Side-chain substitutions in an antibody against a SnoaL-like protein

The starting design was an antibody Fv, modelled against a bacterial SnoaL-like domain-containing protein.

Target: MDESLARFVALYQQLNRDELHRLPEVYANEVVFTDPAHRIEGLAALTDYFAALYQRLAYCRFVITSQLQQGRQAWLGWTMTFSHPRLRGGAPVAVEGATRLEFDETGKVCLHRDYFDMGAMLYEQLPLLGSVVRTIKGRLGA

Starting design: VH: EVTLKESGPALVKPTQTLTLTCTFSGFSGDLDYVTVGWIRQPPGKALEWLANIYRLYRKYYNPSLKNRLTISKDTSKNQVVLTMTNMDPVDTATYYCARILDNAFGVWGQGTMVTVSS VL: DIQMTQSPSSLSASVGDRVTITCLASEDILRALAWYQQKPGKAPKLLIYAASKLESGVPSRFSGSGSGTDYTLTISSLQPEDFATYYCQQGYSLTYTFGGGTKVEIK

All structures and outcomes here were computed rather than measured, so they are plausible but untested. Antibody residues carry the prefix H: (heavy) or L: (light) and are numbered sequentially along each chain; target residues have no prefix.

The heavy chain met a largely charged surface. H:Arg55, H:Arg99 and H:Asp102 formed salt bridges with Glu102, Glu105 and Lys108, respectively, and H:Tyr33 lay against Arg72 and Asp104. In the light chain, the backbone of CDR-L3 hydrogen-bonded to Asn29, while L:Leu30 rested on His21, Pro24 and Thr47. Each variant was made from, and compared with, the best design so far, called the template.

1. H:Tyr54Phe + H:Arg55Gly + H:Tyr60Ala was expected to reduce affinity. In the template, these CDR-H2 residues lay against Glu30, paired with Glu102 and hydrogen-bonded to Glu41, respectively. The variant could not be placed reliably. Removing two partners for acidic side chains probably hurt, but no single substitution could be blamed.

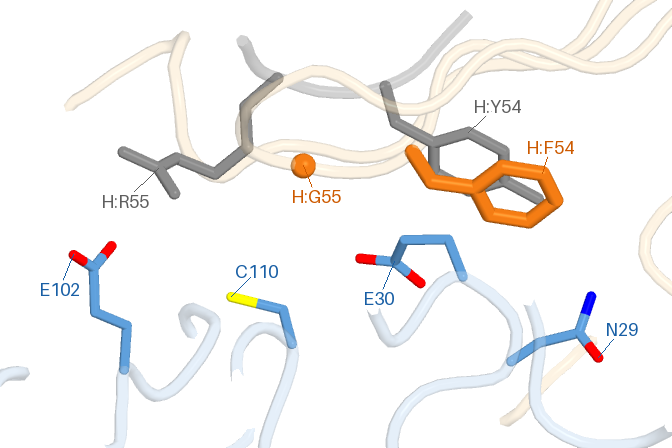
H:Tyr54Phe and H:Arg55Gly near Glu30 and Glu102, with old side chains gray, new ones orange and target residues blue. Each close-up shows one of several predicted models, with close polar atoms joined by dashes; the text follows the consensus of the predictions, so the two can differ.

2. L:Leu94Ala weakened the modelled interaction. This CDR-L3 leucine had fitted against Glu30, Glu41 and Gly42. No dependable pose emerged for the variant, but a methyl group was presumably too short to cover that surface.

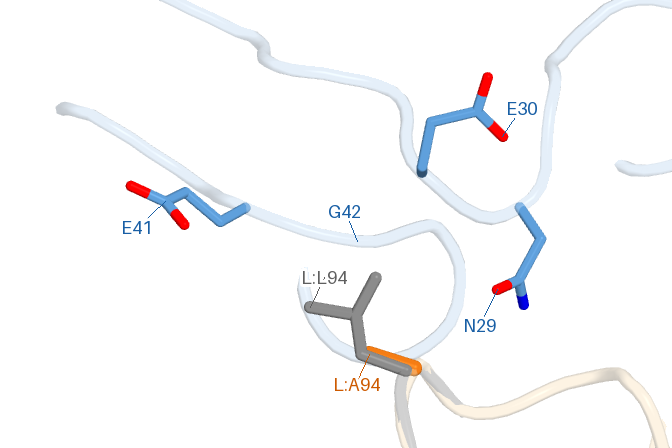
L:Leu94Ala beside Glu30, Glu41 and Gly42.

3. H:Asn103His + L:Tyr92Pro + L:Tyr96Ser lowered the predicted affinity. H:Asn103 had contacted Asn29, which L:Tyr96 only grazed. L:Tyr92 had covered Leu43 and Ala44 and hydrogen-bonded to Thr47 and, through its backbone, Asn29. Proline may have distorted the loop, although the pose was uncertain and the three effects were inseparable.

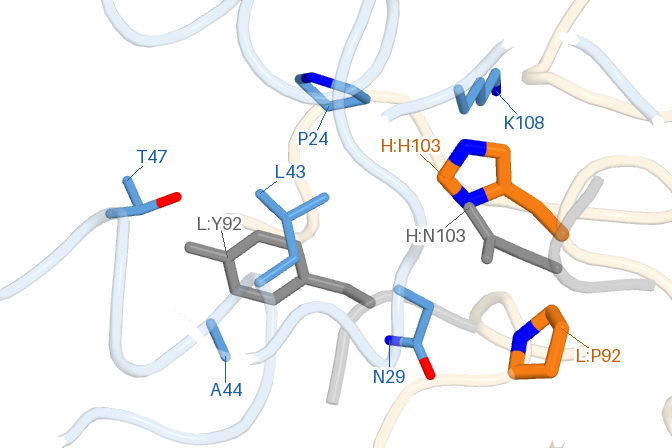
L:Tyr92Pro and H:Asn103His laid onto the template's pose, near Asn29, Leu43 and Thr47.

4. With H:Arg58Tyr, the modelled interaction got weaker. This CDR-H2 arginine had leaned on Val32, close to the like charge of Arg39. Removing that repulsion brought no net benefit, and the variant had no clear placement. Perhaps a rigid ring fitted less well than the flexible arginine.

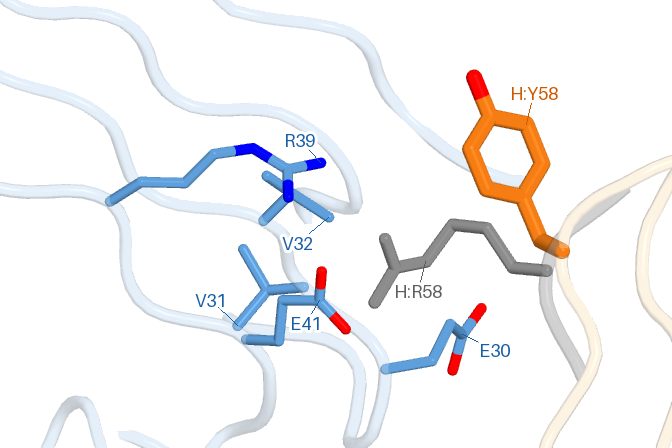
H:Arg58Tyr laid onto the template's pose, near Val32 and Arg39.

5. L:Tyr92Thr was expected to reduce affinity. The new contacts could not be established. Threonine retained a hydroxyl, but probably lacked the reach to cover Leu43 and Ala44 and bond to Thr47 as tyrosine had.

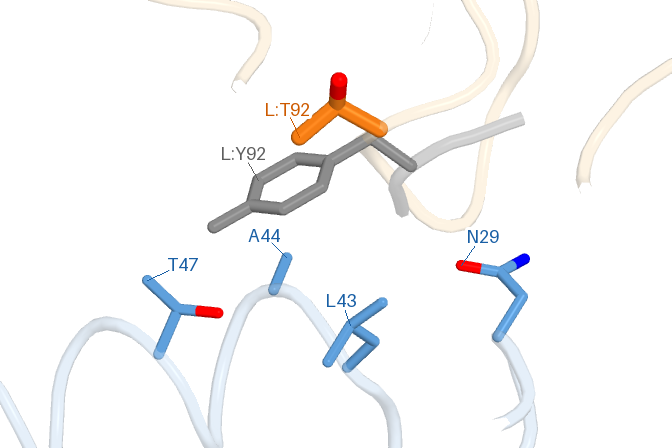
L:Tyr92Thr beside Leu43, Ala44 and Thr47.

6. H:Arg55Phe made the modelled interaction weaker. Although the pose was unresolved, phenylalanine could not have replaced the salt bridge to Glu102, which suggested that bulk was no substitute for charge here.

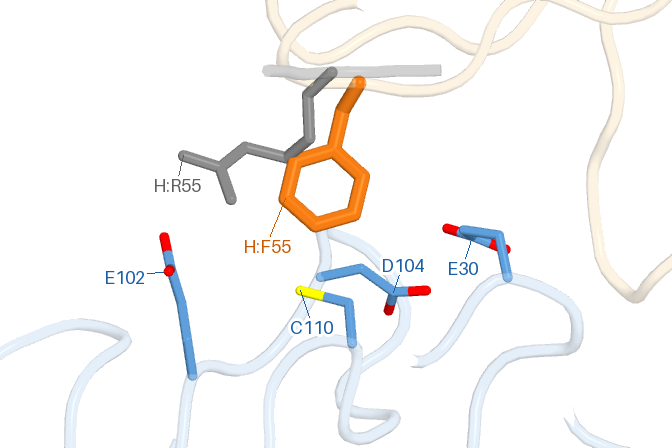
H:Arg55Phe laid onto the template's pose, near Glu102 and Asp104.

7. H:Tyr33Trp was expected to enhance affinity, and the variant became the template. This CDR-H1 position kept its contacts with Arg72 and Asp104 and added Phe103 and Cys110, probably because the indole offered a broader surface. Elsewhere, H:Asp102 settled against Thr106, and H:Arg58 no longer sat close to Arg39.

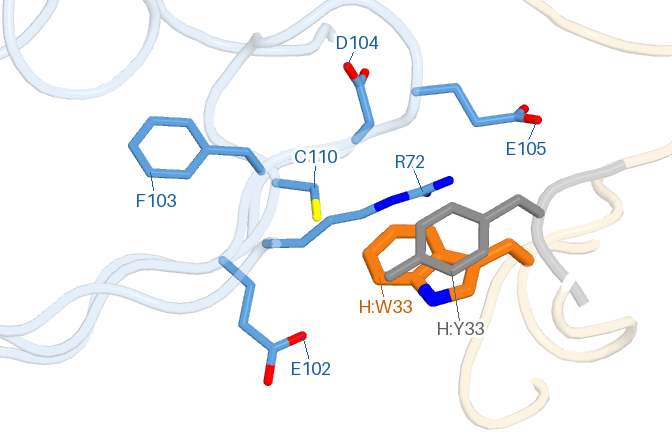
H:Tyr33Trp among Arg72, Phe103, Asp104 and Cys110.

8. H:Arg58Met + H:Asn103Trp + L:Tyr92Phe made the modelled interaction far weaker. In the template, H:Arg58 met Val32, H:Asn103 hydrogen-bonded to the backbone of Asn29, and L:Tyr92 contacted Asn29, Leu43 and Ala44. Tryptophan may have crowded Asn29, but without a trustworthy pose, the lost charge or hydroxyl remained possible causes too.

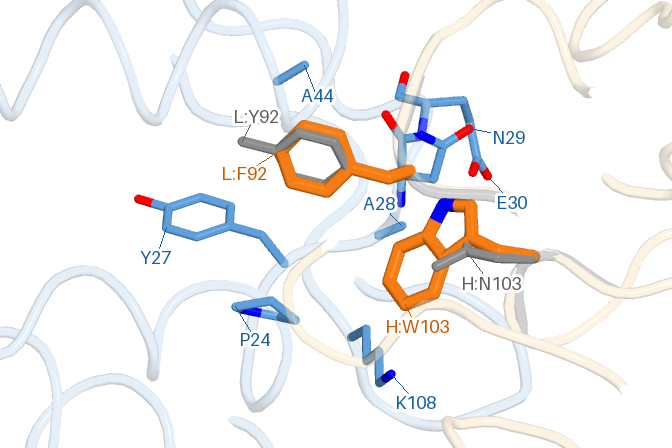
H:Asn103Trp and L:Tyr92Phe laid onto the template's pose, near Asn29 and Ala44.

9. With H:Tyr57Asp + H:Leu101Ala + L:Ser93Tyr, the modelled interaction got stronger, and all three substitutions were carried forward. L:Tyr93 preserved the backbone hydrogen bond to Asn29 and added packing against Ala44. Position H:57 had no stable contact before or after, while H:101 exchanged contact with Glu105 for a glancing touch on Thr106. The added aromatic surface was a plausible source of the gain, though it was not tested alone.

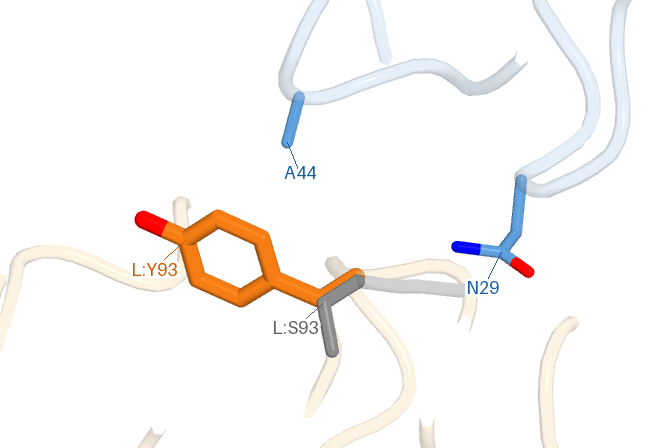
L:Ser93Tyr beside Asn29 and Ala44.

10. H:Ala101Leu left the predicted affinity about the same, so the template kept alanine. The restored CDR-H3 leucine only brushed Glu105 and Thr106. This reversal suggested that the preceding gain came from one or both of the other substitutions.

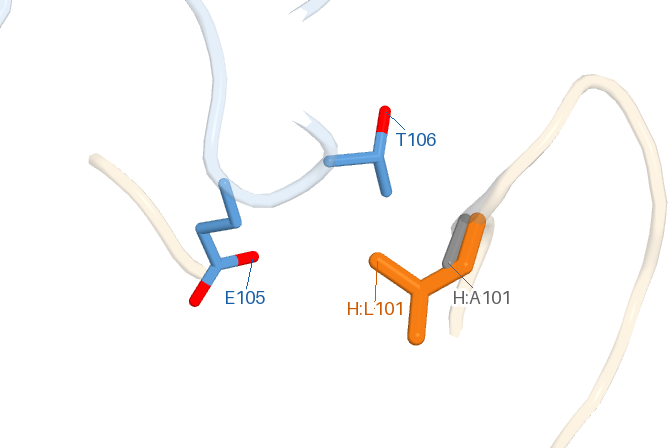
H:Ala101Leu beside Glu105 and Thr106.

11. H:Trp33Arg was expected to reduce affinity. Arginine still touched Arg72 and hydrogen-bonded to the backbone of Phe103, and L:Leu94 gained contact with Asn29. However, the packing against Phe103, Asp104 and Cys110 disappeared, and a positive charge now sat beside Arg72. These costs apparently outweighed the new contacts.

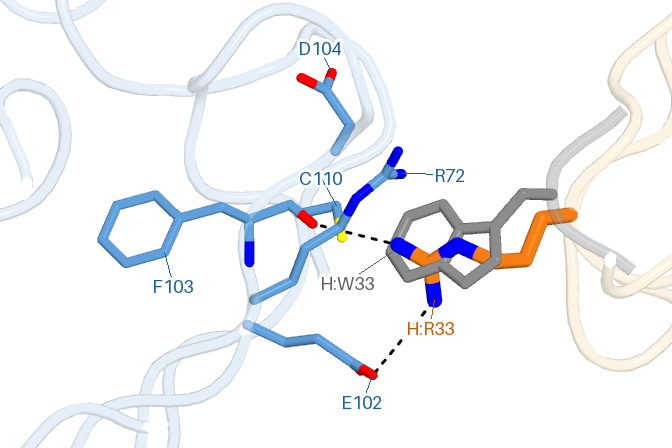
H:Trp33Arg among Arg72, Phe103, Asp104 and Cys110.

12. L:Leu94Gln greatly weakened the modelled interaction. Leucine had lain against Glu30, Glu41 and Gly42, whereas glutamine yielded no reliable pose. Together with the alanine variant, this implied a need for nonpolar bulk. Even glutamates offer methylene groups against which a leucine can pack.

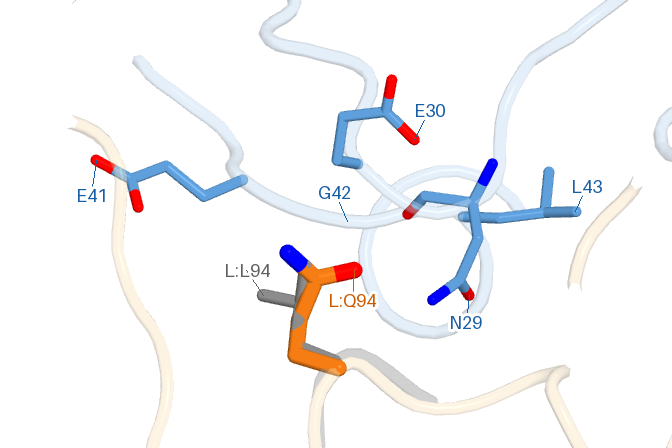
L:Leu94Gln beside Glu30, Glu41 and Gly42.

13. H:Arg55His + H:Arg58Met + H:Tyr60Arg was expected to reduce affinity sharply. It replaced the partners of Glu102, Val32 and Glu41 at once and left the pose undetermined. Mostly uncharged histidine was unlikely to sustain the salt bridge, and a new arginine at H:60 did not rescue the combination. The individual contributions remained unknown.

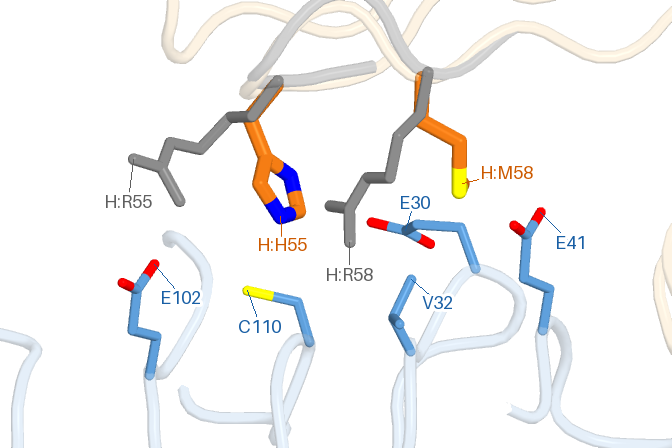
H:Arg58Met and H:Arg55His laid onto the template's pose, near Val32 and Glu102.

14. With H:Asp102Tyr, the modelled interaction was essentially unchanged, and aspartate was retained. Both side chains rested on Thr106. The starting design's salt bridge to Lys108 was already absent from the template, which may explain why the charge was dispensable.

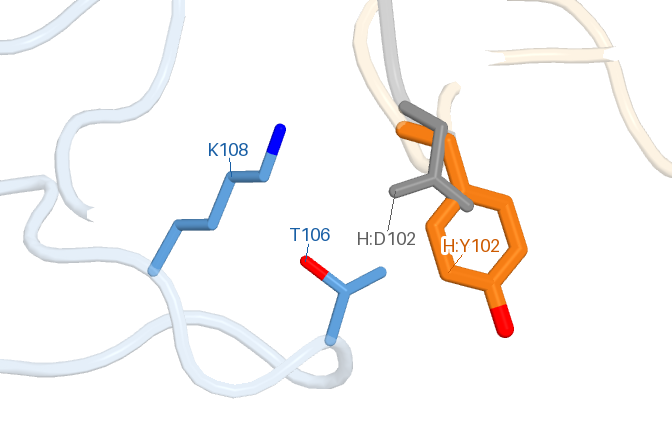
H:Asp102Tyr beside Thr106 and Lys108.

15. H:Arg58Ala caused a large drop in predicted affinity. Arginine had lain against Val32, which alanine probably could not reach, and the variant could not be positioned with confidence. That contact alone did not readily explain the size of the loss.

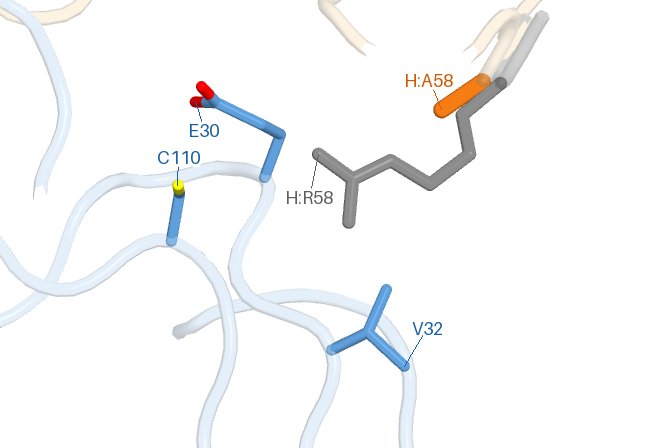
H:Arg58Ala laid onto the template's pose, near Glu30 and Val32.

16. L:Ala32Val was expected to enhance affinity and entered the template. This CDR-L1 alanine had made no lasting contact, whereas valine reached Pro24 on a target helix. L:Leu94 also gained contact with Asn29. The added methyl groups probably filled a small gap beside the nonpolar proline ring.

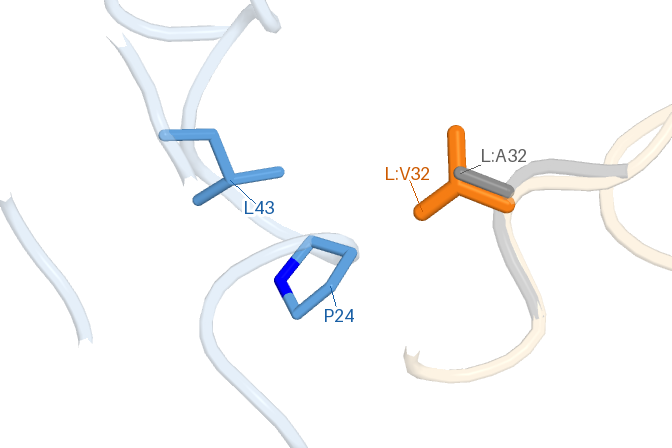
L:Ala32Val beside Pro24 and Leu43.

The best design was variant 16, which carried H:Tyr33Trp + H:Tyr57Asp + H:Leu101Ala + L:Ala32Val + L:Ser93Tyr. Its modelled interaction was far stronger than that of the starting design, and its interface was predicted with moderate confidence.

Final design: VH: EVTLKESGPALVKPTQTLTLTCTFSGFSGDLDWVTVGWIRQPPGKALEWLANIYRLDRKYYNPSLKNRLTISKDTSKNQVVLTMTNMDPVDTATYYCARIADNAFGVWGQGTMVTVSS VL: DIQMTQSPSSLSASVGDRVTITCLASEDILRVLAWYQQKPGKAPKLLIYAASKLESGVPSRFSGSGSGTDYTLTISSLQPEDFATYYCQQGYYLTYTFGGGTKVEIK

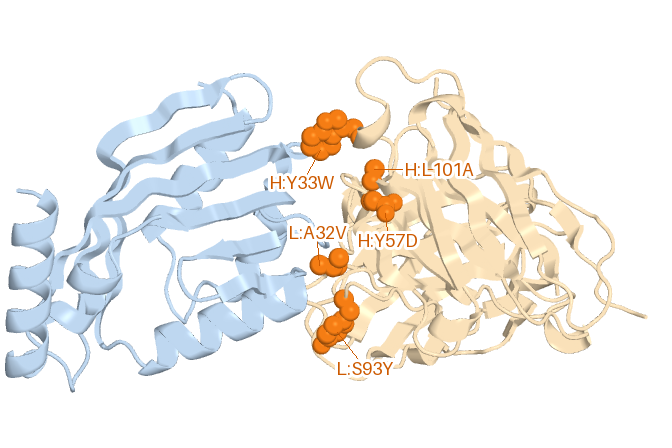
The final complex, with the target pale blue, the antibody pale orange and side chains that differ from the start as orange spheres.

Against this target, the predictions favored added packing around a preserved set of polar contacts. In the heavy chain, this meant a broad aromatic at H:33, with tryptophan preferred, and arginines at H:55, facing Glu102, and H:58, which in the final design met Val32 and hydrogen-bonded to the backbone of Glu30. H:Tyr54, H:Tyr60, H:Arg99 and H:Asn103 also lined the interface, although none was varied alone.

In the light chain, the predictions favored valine at L:32 against Pro24, tyrosine at L:92 and possibly L:93, and leucine at L:94, with the CDR-L3 backbone bonded to Asn29. Positions H:101 and H:102 tolerated the alternatives tried. The changes to avoid, by these predictions, were a positive charge beside Arg72, replacement of either CDR-H2 arginine, loss of the ring at L:92, and a small or polar side chain at L:94.